Engineer: The surface our antibody Fv covers on this STAS/SEC14 domain-containing protein includes charged helices, largely nonpolar strands and adjoining loops.

The target is: MTTHKVYSTHFDSELDSVISIWKGYSTSIQFREGTEEMLGIIESNRTQKVLVDLKEMVLIGKDDQEWMDRSFLPSAIEKGMKIVAVVQPDYYFNKVAVESIVYKINQQLLTVNFFKTIEDARVWLKNEK

The starting binder is: VH: QVQLQETGGGLVQPGGSMKISCVTSGFTFSDYGMSWVRQSPGKGLEWVAEIEVEGNSYTTYYAPSVKGRFTVSRDDSQNMVYLQMNNLRAEDTGIYYCAQQVGFYFPLDYWGQGTTVTVSS VL: DIVLTQTPLTLPVSPGQRATISCRASQSVTGFLYIKLNWYQQKPGQPPKLLVHAATILQSGVPARFSGSGSGTDFTLTIHPVEPEDFATYYCQQTRSLTDTFGGGTKLEIK

Predicted complex (target, then binder):
Amino acid sequence: MTTHKVYSTHFDSELDSVISIWKGYSTSIQFREGTEEMLGIIESNRTQKVLVDLKEMVLIGKDDQEWMDRSFLPSAIEKGMKIVAVVQPDYYFNKVAVESIVYKINQQLLTVNFFKTIEDARVWLKNEK
Amino acid sequence: QVQLQETGGGLVQPGGSMKISCVTSGFTFSDYGMSWVRQSPGKGLEWVAEIEVEGNSYTTYYAPSVKGRFTVSRDDSQNMVYLQMNNLRAEDTGIYYCAQQVGFYFPLDYWGQGTTVTVSS
Amino acid sequence: DIVLTQTPLTLPVSPGQRATISCRASQSVTGFLYIKLNWYQQKPGQPPKLLVHAATILQSGVPARFSGSGSGTDFTLTIHPVEPEDFATYYCQQTRSLTDTFGGGTKLEIK
């Protein structure tokens, strides 16, 4: 696996999940390369479950977020992604329980849940179908 | 200890130009996107412009009402954000706030006290 | 542009009561896995203050009597119980599109 300072992605056979961990600041090029690598691992393993750890990630620009919505998410769903666990920085939490959000994209459902820690995200993913 | 302070407002005639500034302190300025939001009397808040960080190539976005007339810029070495306003119109009158964007969905956490721009014939 | 419509424009309440403020978006404000809908409080002579982000998450230091809810296009800010310091104007904001927009505001007034 090519390790860039800003991301690391691998398939976890115990969780049957792609695990993608992001740290610090990424350029637009690094962000898009890392998300395309994630897509390739999803495709080669026909993975339904993805964990994205953003706990130490600093910023993602508006154009890159639009690209993800327009390109990555539809492609990942087409290749079988259904369930995503997102680990977020503490800024996103204030005693409120995180609830799953269900998207409908290309007439398919995507379930997303948010977590403070990667440990909680892994537990949740293990219990999902 | 986060502080934002806008300066440079005042009276300007229609068709004129003005540059307003925002000096910041108490946070690592270069890590955060910055926005300009204005508020006219009797109207609510209107987002005007924003500028992203160096790693996003200082990408800028503008409200349709000001695109082509206003230019946002920043100086990370001085912890400053600027708004150059050209071809000013009466509807540009209002209080102009600078604000710090945070997170992945850009809520505006810290705001300055605002500077008043009056466009009057 | 995504248009945000707030109702009511003016909401008279007594301290101790429940206040419910609605924000309705012309299209979904969900993107990049987040609900990009924020709430701000503004008192006369002051800049806006961030209260709620991502539709439901209270900003640090905001009292628990504030809560946000909703998804898709329909969002609510609830204050219960209303305290004297809560009389102010409240704005919703979306950051889903490349161009942000605010709602028209709801002025919470003492009844």

Analyst: The complexes we discuss are computer models, so every outcome is predicted rather than measured. HC and LC mark the binder's heavy and light chains, unprefixed residues are the target's, and numbering is sequential along each chain. Each trial is compared with the template, the best design so far.

Engineer: What does LC T30F do? This CDR-L1 threonine rests against Y103.

Analyst: It ranks better and becomes the template. The phenylalanine keeps Y103 and adds L73 and I105, so the larger ring probably covers more nonpolar surface.

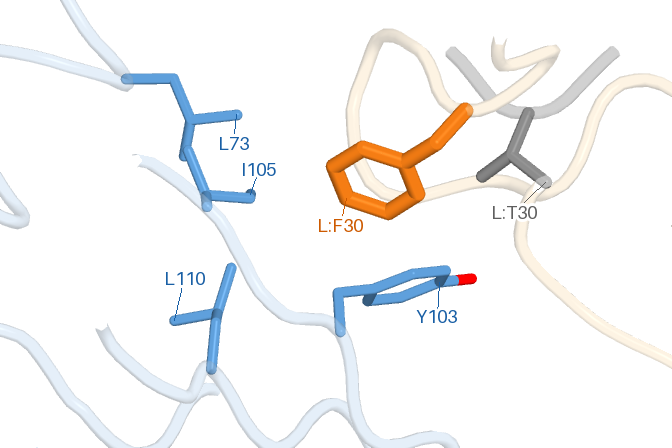
LC T30F beside L73, Y103 and I105, with the old side chain gray, the new one orange and target residues blue. The close-ups each come from a single predicted structure, whose polar contacts are dashed; the text counts only contacts that most of the models share.

Engineer: And HC N56D + HC Y105V + LC F32K? The asparagine hydrogen-bonds to G61's backbone, the tyrosine touches Y92, and the phenylalanine sits among F31, I60, Q65 and M68.

Analyst: That ranks far worse. The pose shifts, the aspartate approaches the similarly charged D64, the valine retains Y92, and the lysine lies against D69, L73 and P74. Repulsion and lost hydrophobic burial may both contribute.

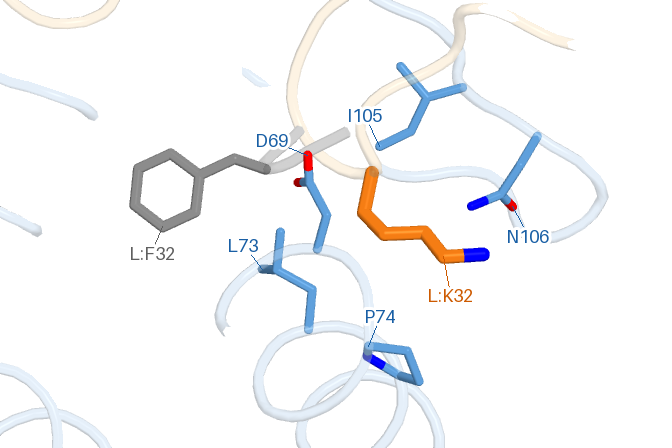
LC F32K near D69, L73 and P74, with the old binder laid onto the new pose.

Engineer: What about HC E52K + HC F104V + LC L58G? The glutamate bonds to K62's backbone, the CDR-H3 phenylalanine contacts L54, M57, L59 and Y92, and the leucine grazes N94.

Analyst: It is expected to be a far weaker binder. The lysine finds no lasting partner, the valine keeps only a backbone bond to Q65, and the glycine skims K95. Losing the ring's packing is a plausible cause, though not isolated.

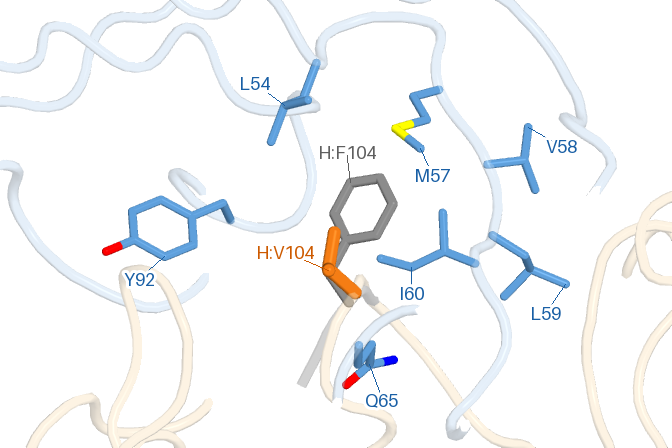
HC F104V with L54, M57, L59 and Y92.

Engineer: How does HC V102Y + HC F104R + LC F32D fare? The valine touches Y91, and both phenylalanines occupy the patches just described.

Analyst: It ranks far worse. No reliable pose emerges, so contacts cannot explain it, although charges would seem poorly suited to those mostly nonpolar patches.

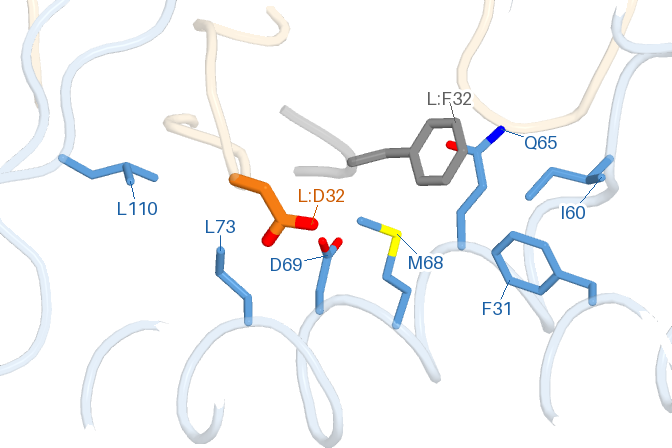
LC F32D laid onto the earlier pose, near F31, I60 and M68.

Engineer: Suppose that CDR-H3 valine beside Y91 changes alone, as HC V102D?

Analyst: This is expected to be a stronger binder, and the mutation joins the template. The aspartate forms a salt bridge with K95, and the pose shifts, bringing HC Y105 to Q88 and HC F106 to Y92. Charge pairing may favor this arrangement.

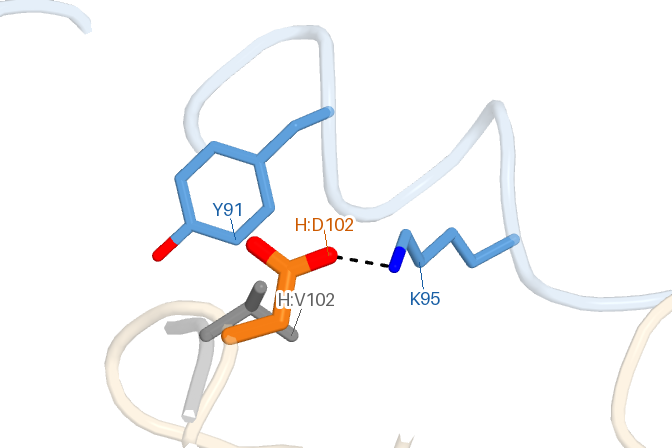
HC V102D with Y91 and K95.

Engineer: Next is HC D109Q + LC G31H + LC L98H. The aspartate pairs with K95, the glycine brushes D69, and the leucine contacts K62 and E66.

Analyst: The trial ranks far worse. In a shifted pose, K95 loses its salt bridges to both HC 109 and HC 102. LC H31 hydrogen-bonds to E66 and LC H98 to D63, apparently without compensating. The blame cannot be divided here.

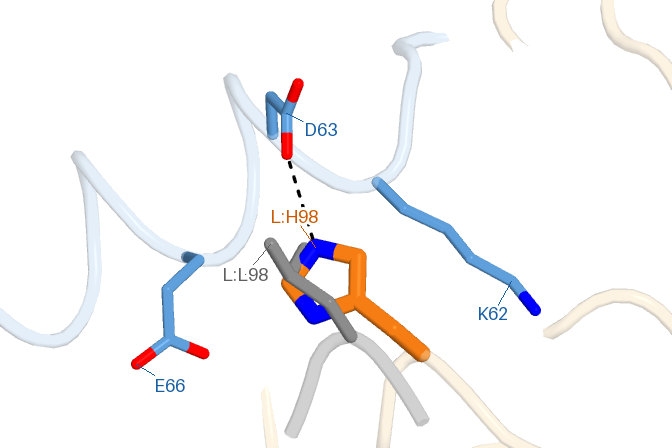
LC L98H with K62, D63 and E66.

Engineer: What happens with LC K36A? This CDR-L1 lysine hydrogen-bonds to Q65 and pairs with D69.

Analyst: A far weaker binder is expected. Alanine reaches neither partner, and HC Y105 also loses Q88. The lysine probably secures its loop against the acidic part of the helix.

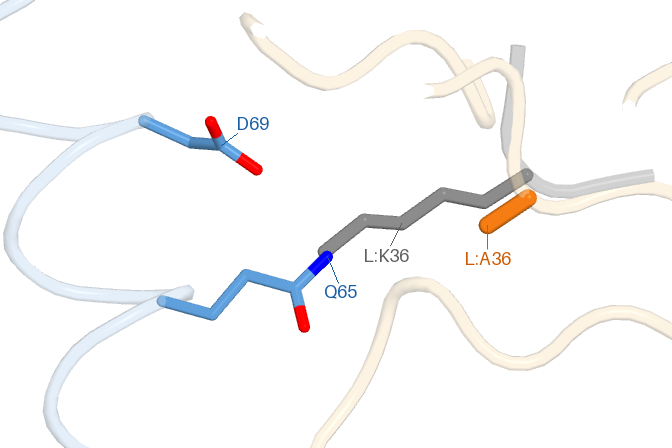
LC K36A with Q65 and D69.

Engineer: And HC F106V, where the CDR-H3 ring lies against Y92, K95 and V96?

Analyst: It ranks about the same, so the template stays. Valine gives up V96 but holds Y92 and K95, suggesting that a smaller nonpolar group suffices.

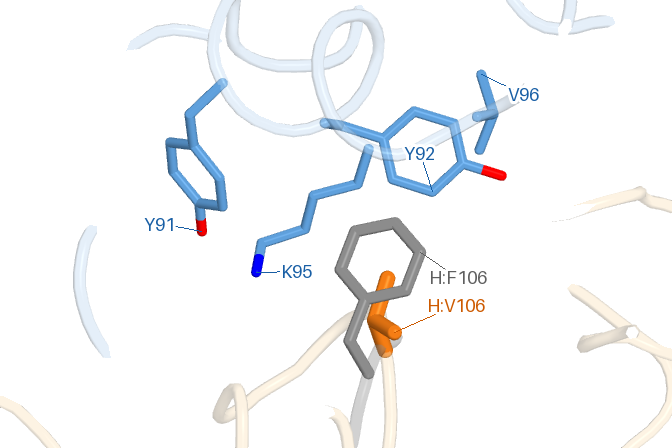
HC F106V with Y92, K95 and V96.

Engineer: Next door is HC Y105L. The tyrosine hydrogen-bonds to Q88 and touches Y92 and F114.

Analyst: The ranking is essentially unchanged, and the template keeps tyrosine. Leucine still meets Q88 and Y92, so the hydrogen bond seems dispensable.

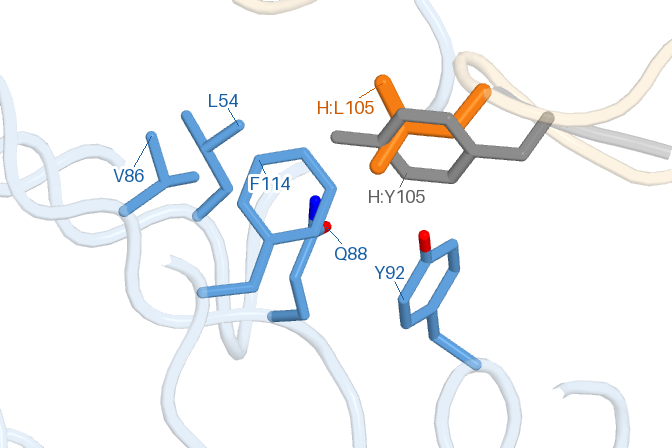
HC Y105L with Q88, Y92 and F114.

Engineer: Consider HC E50L + HC F106Y + LC L58I. The glutamate pairs with K62, the phenylalanine contacts Y92, K95 and V96, and the leucine shares a backbone hydrogen bond with A97.

Analyst: It ranks far worse, with a pose too uncertain for reading contacts. Leucine cannot form the K62 salt bridge, which may matter, but either other mutation could contribute.

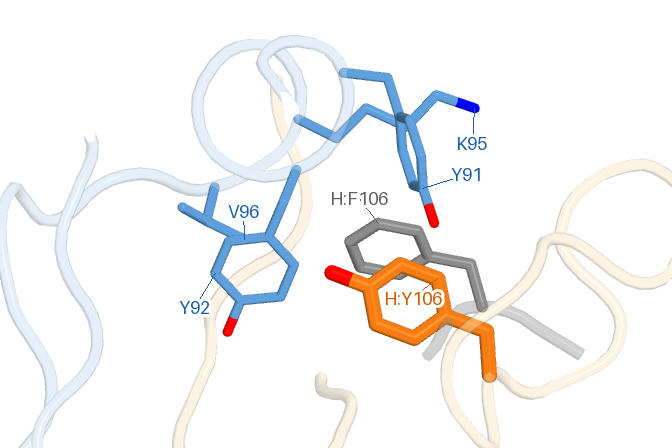
HC F106Y laid onto the earlier pose, near Y92, K95 and V96.

Engineer: What of HC F106Y alone, starting from those same contacts?

Analyst: That ranks worse, though less severely than the combination. The tyrosine switches to hydrogen-bonding with the backbone of I60 and K62. Since valine is tolerated, the likely trouble is the hydroxyl drawing the side chain away from Y92 and K95.

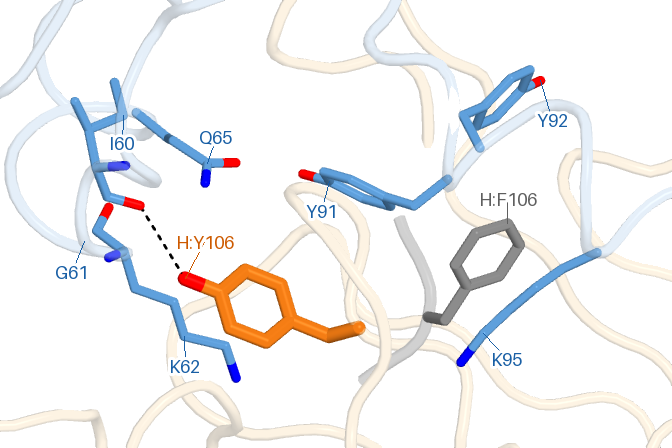
HC F106Y with I60, K62, Y92 and K95.

Engineer: And LC G31H by itself? That CDR-L1 glycine makes only glancing contact with D69.

Analyst: It is expected to be a much weaker binder. Histidine touches Q65 and E66 and bonds to D69, but LC Y34 loses its packing with Y103, and LC H53 its bond to Y92. The loop may need glycine's small size or flexibility. This mutation could be enough to explain the earlier combination containing it.

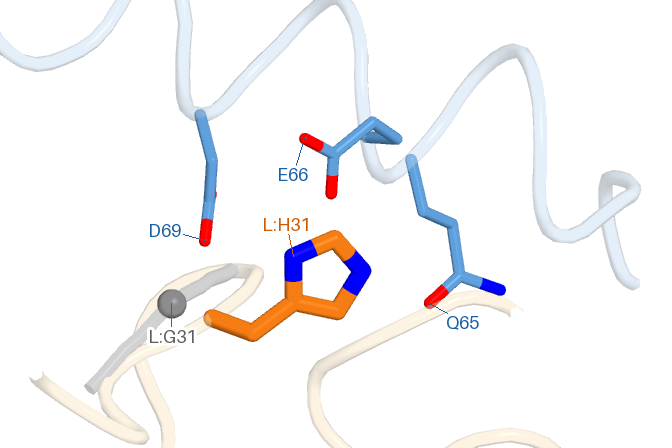
LC G31H with Q65, E66 and D69.

Engineer: How about LC Q59D in CDR-L2? The glutamine lightly brushes K95, V96 and A97.

Analyst: It ranks worse. The aspartate only grazes K95 and forms no salt bridge, while HC F106 moves from Y92 and K95 toward K62 and Q65. The added charge may disturb the arrangement around K95.

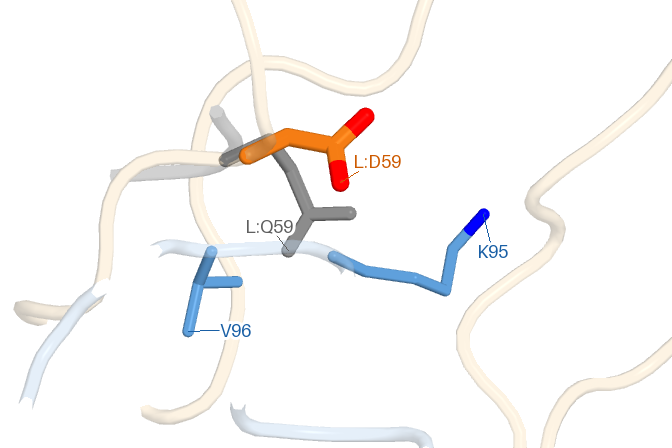
LC Q59D with K95 and V96.

Engineer: Take HC G55L + HC N56L + LC R96Y. In CDR-H2, the glycine's backbone bonds to Y25 and the asparagine touches G61. The CDR-L3 arginine pairs with D69.

Analyst: This ranks better, and all three enter the template. HC L55 keeps the backbone bond and leans on Y25, HC L56 covers L59, I60 and G61, and LC Y96 lies against D69 and R70. Added packing plausibly outweighs the lost salt bridge, but no single mutation can be credited.

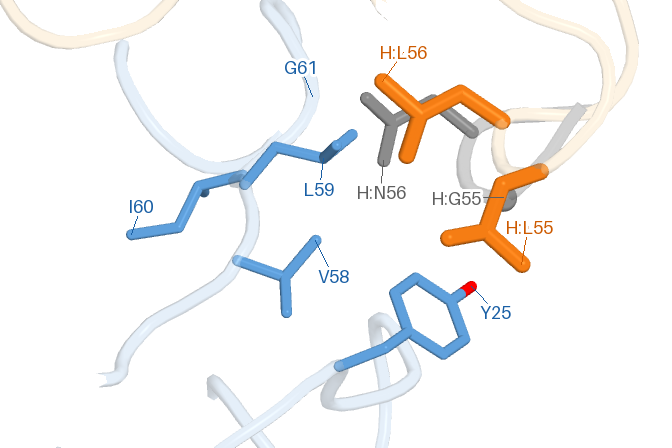
HC G55L + HC N56L with Y25, L59, I60 and G61.

Engineer: What does LC F32R do? The ring now nestles among V52, M68, F72, L73, M81 and V84.

Analyst: It ranks far worse. The pose shifts, and arginine touches only L73 and P74. This hydrophobic pocket probably rejects charge, consistent with the combinations carrying lysine or aspartate here.

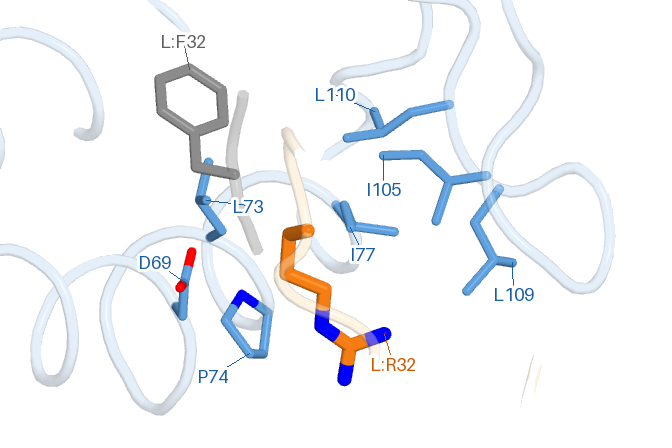
LC F32R with D69, L73 and P74.

Engineer: Which design is best overall?

Analyst: The one carrying HC G55L + HC N56L + HC V102D + LC T30F + LC R96Y. It ranks far better than the start, and its interface is confidently predicted.

Its sequence is: VH: QVQLQETGGGLVQPGGSMKISCVTSGFTFSDYGMSWVRQSPGKGLEWVAEIEVELLSYTTYYAPSVKGRFTVSRDDSQNMVYLQMNNLRAEDTGIYYCAQQDGFYFPLDYWGQGTTVTVSS VL: DIVLTQTPLTLPVSPGQRATISCRASQSVFGFLYIKLNWYQQKPGQPPKLLVHAATILQSGVPARFSGSGSGTDFTLTIHPVEPEDFATYYCQQTYSLTDTFGGGTKLEIK

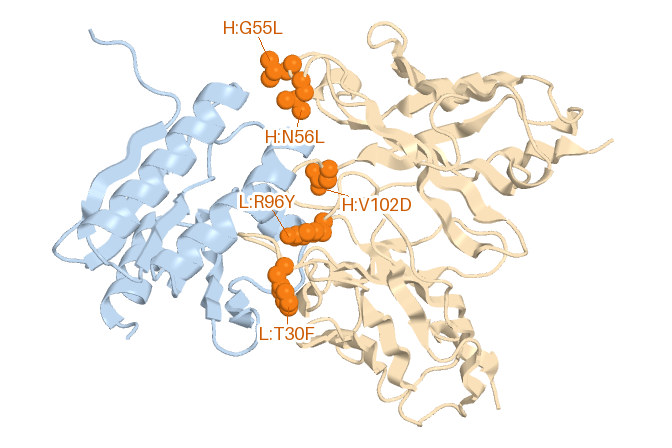
The whole final complex, with the target pale blue, the binder pale orange and side chains that differ from the start as orange spheres.

Engineer: So what does this target want from a binder?

Analyst: The predictions favor hydrophobic anchors: LC F32 in the pocket around M68 and F72, probably HC F104 against L54 and M57, and a large nonpolar group at LC 30 near I105. Leucines at HC 55 and HC 56 with tyrosine at LC 96 are favored as a set. HC 105 tolerates leucine, and HC 106 valine.

Around these, they favor complementary charges: LC K36 for D69 and, less directly tested, HC E50 and LC D100 for K62 and HC D109 for K95. Aspartate is also favored at HC 102, although its salt bridge is absent from the final model.

They argue against charge at LC 32, histidine in place of LC G31, trimming LC K36 to alanine, tyrosine at HC 106 and aspartate at LC 59.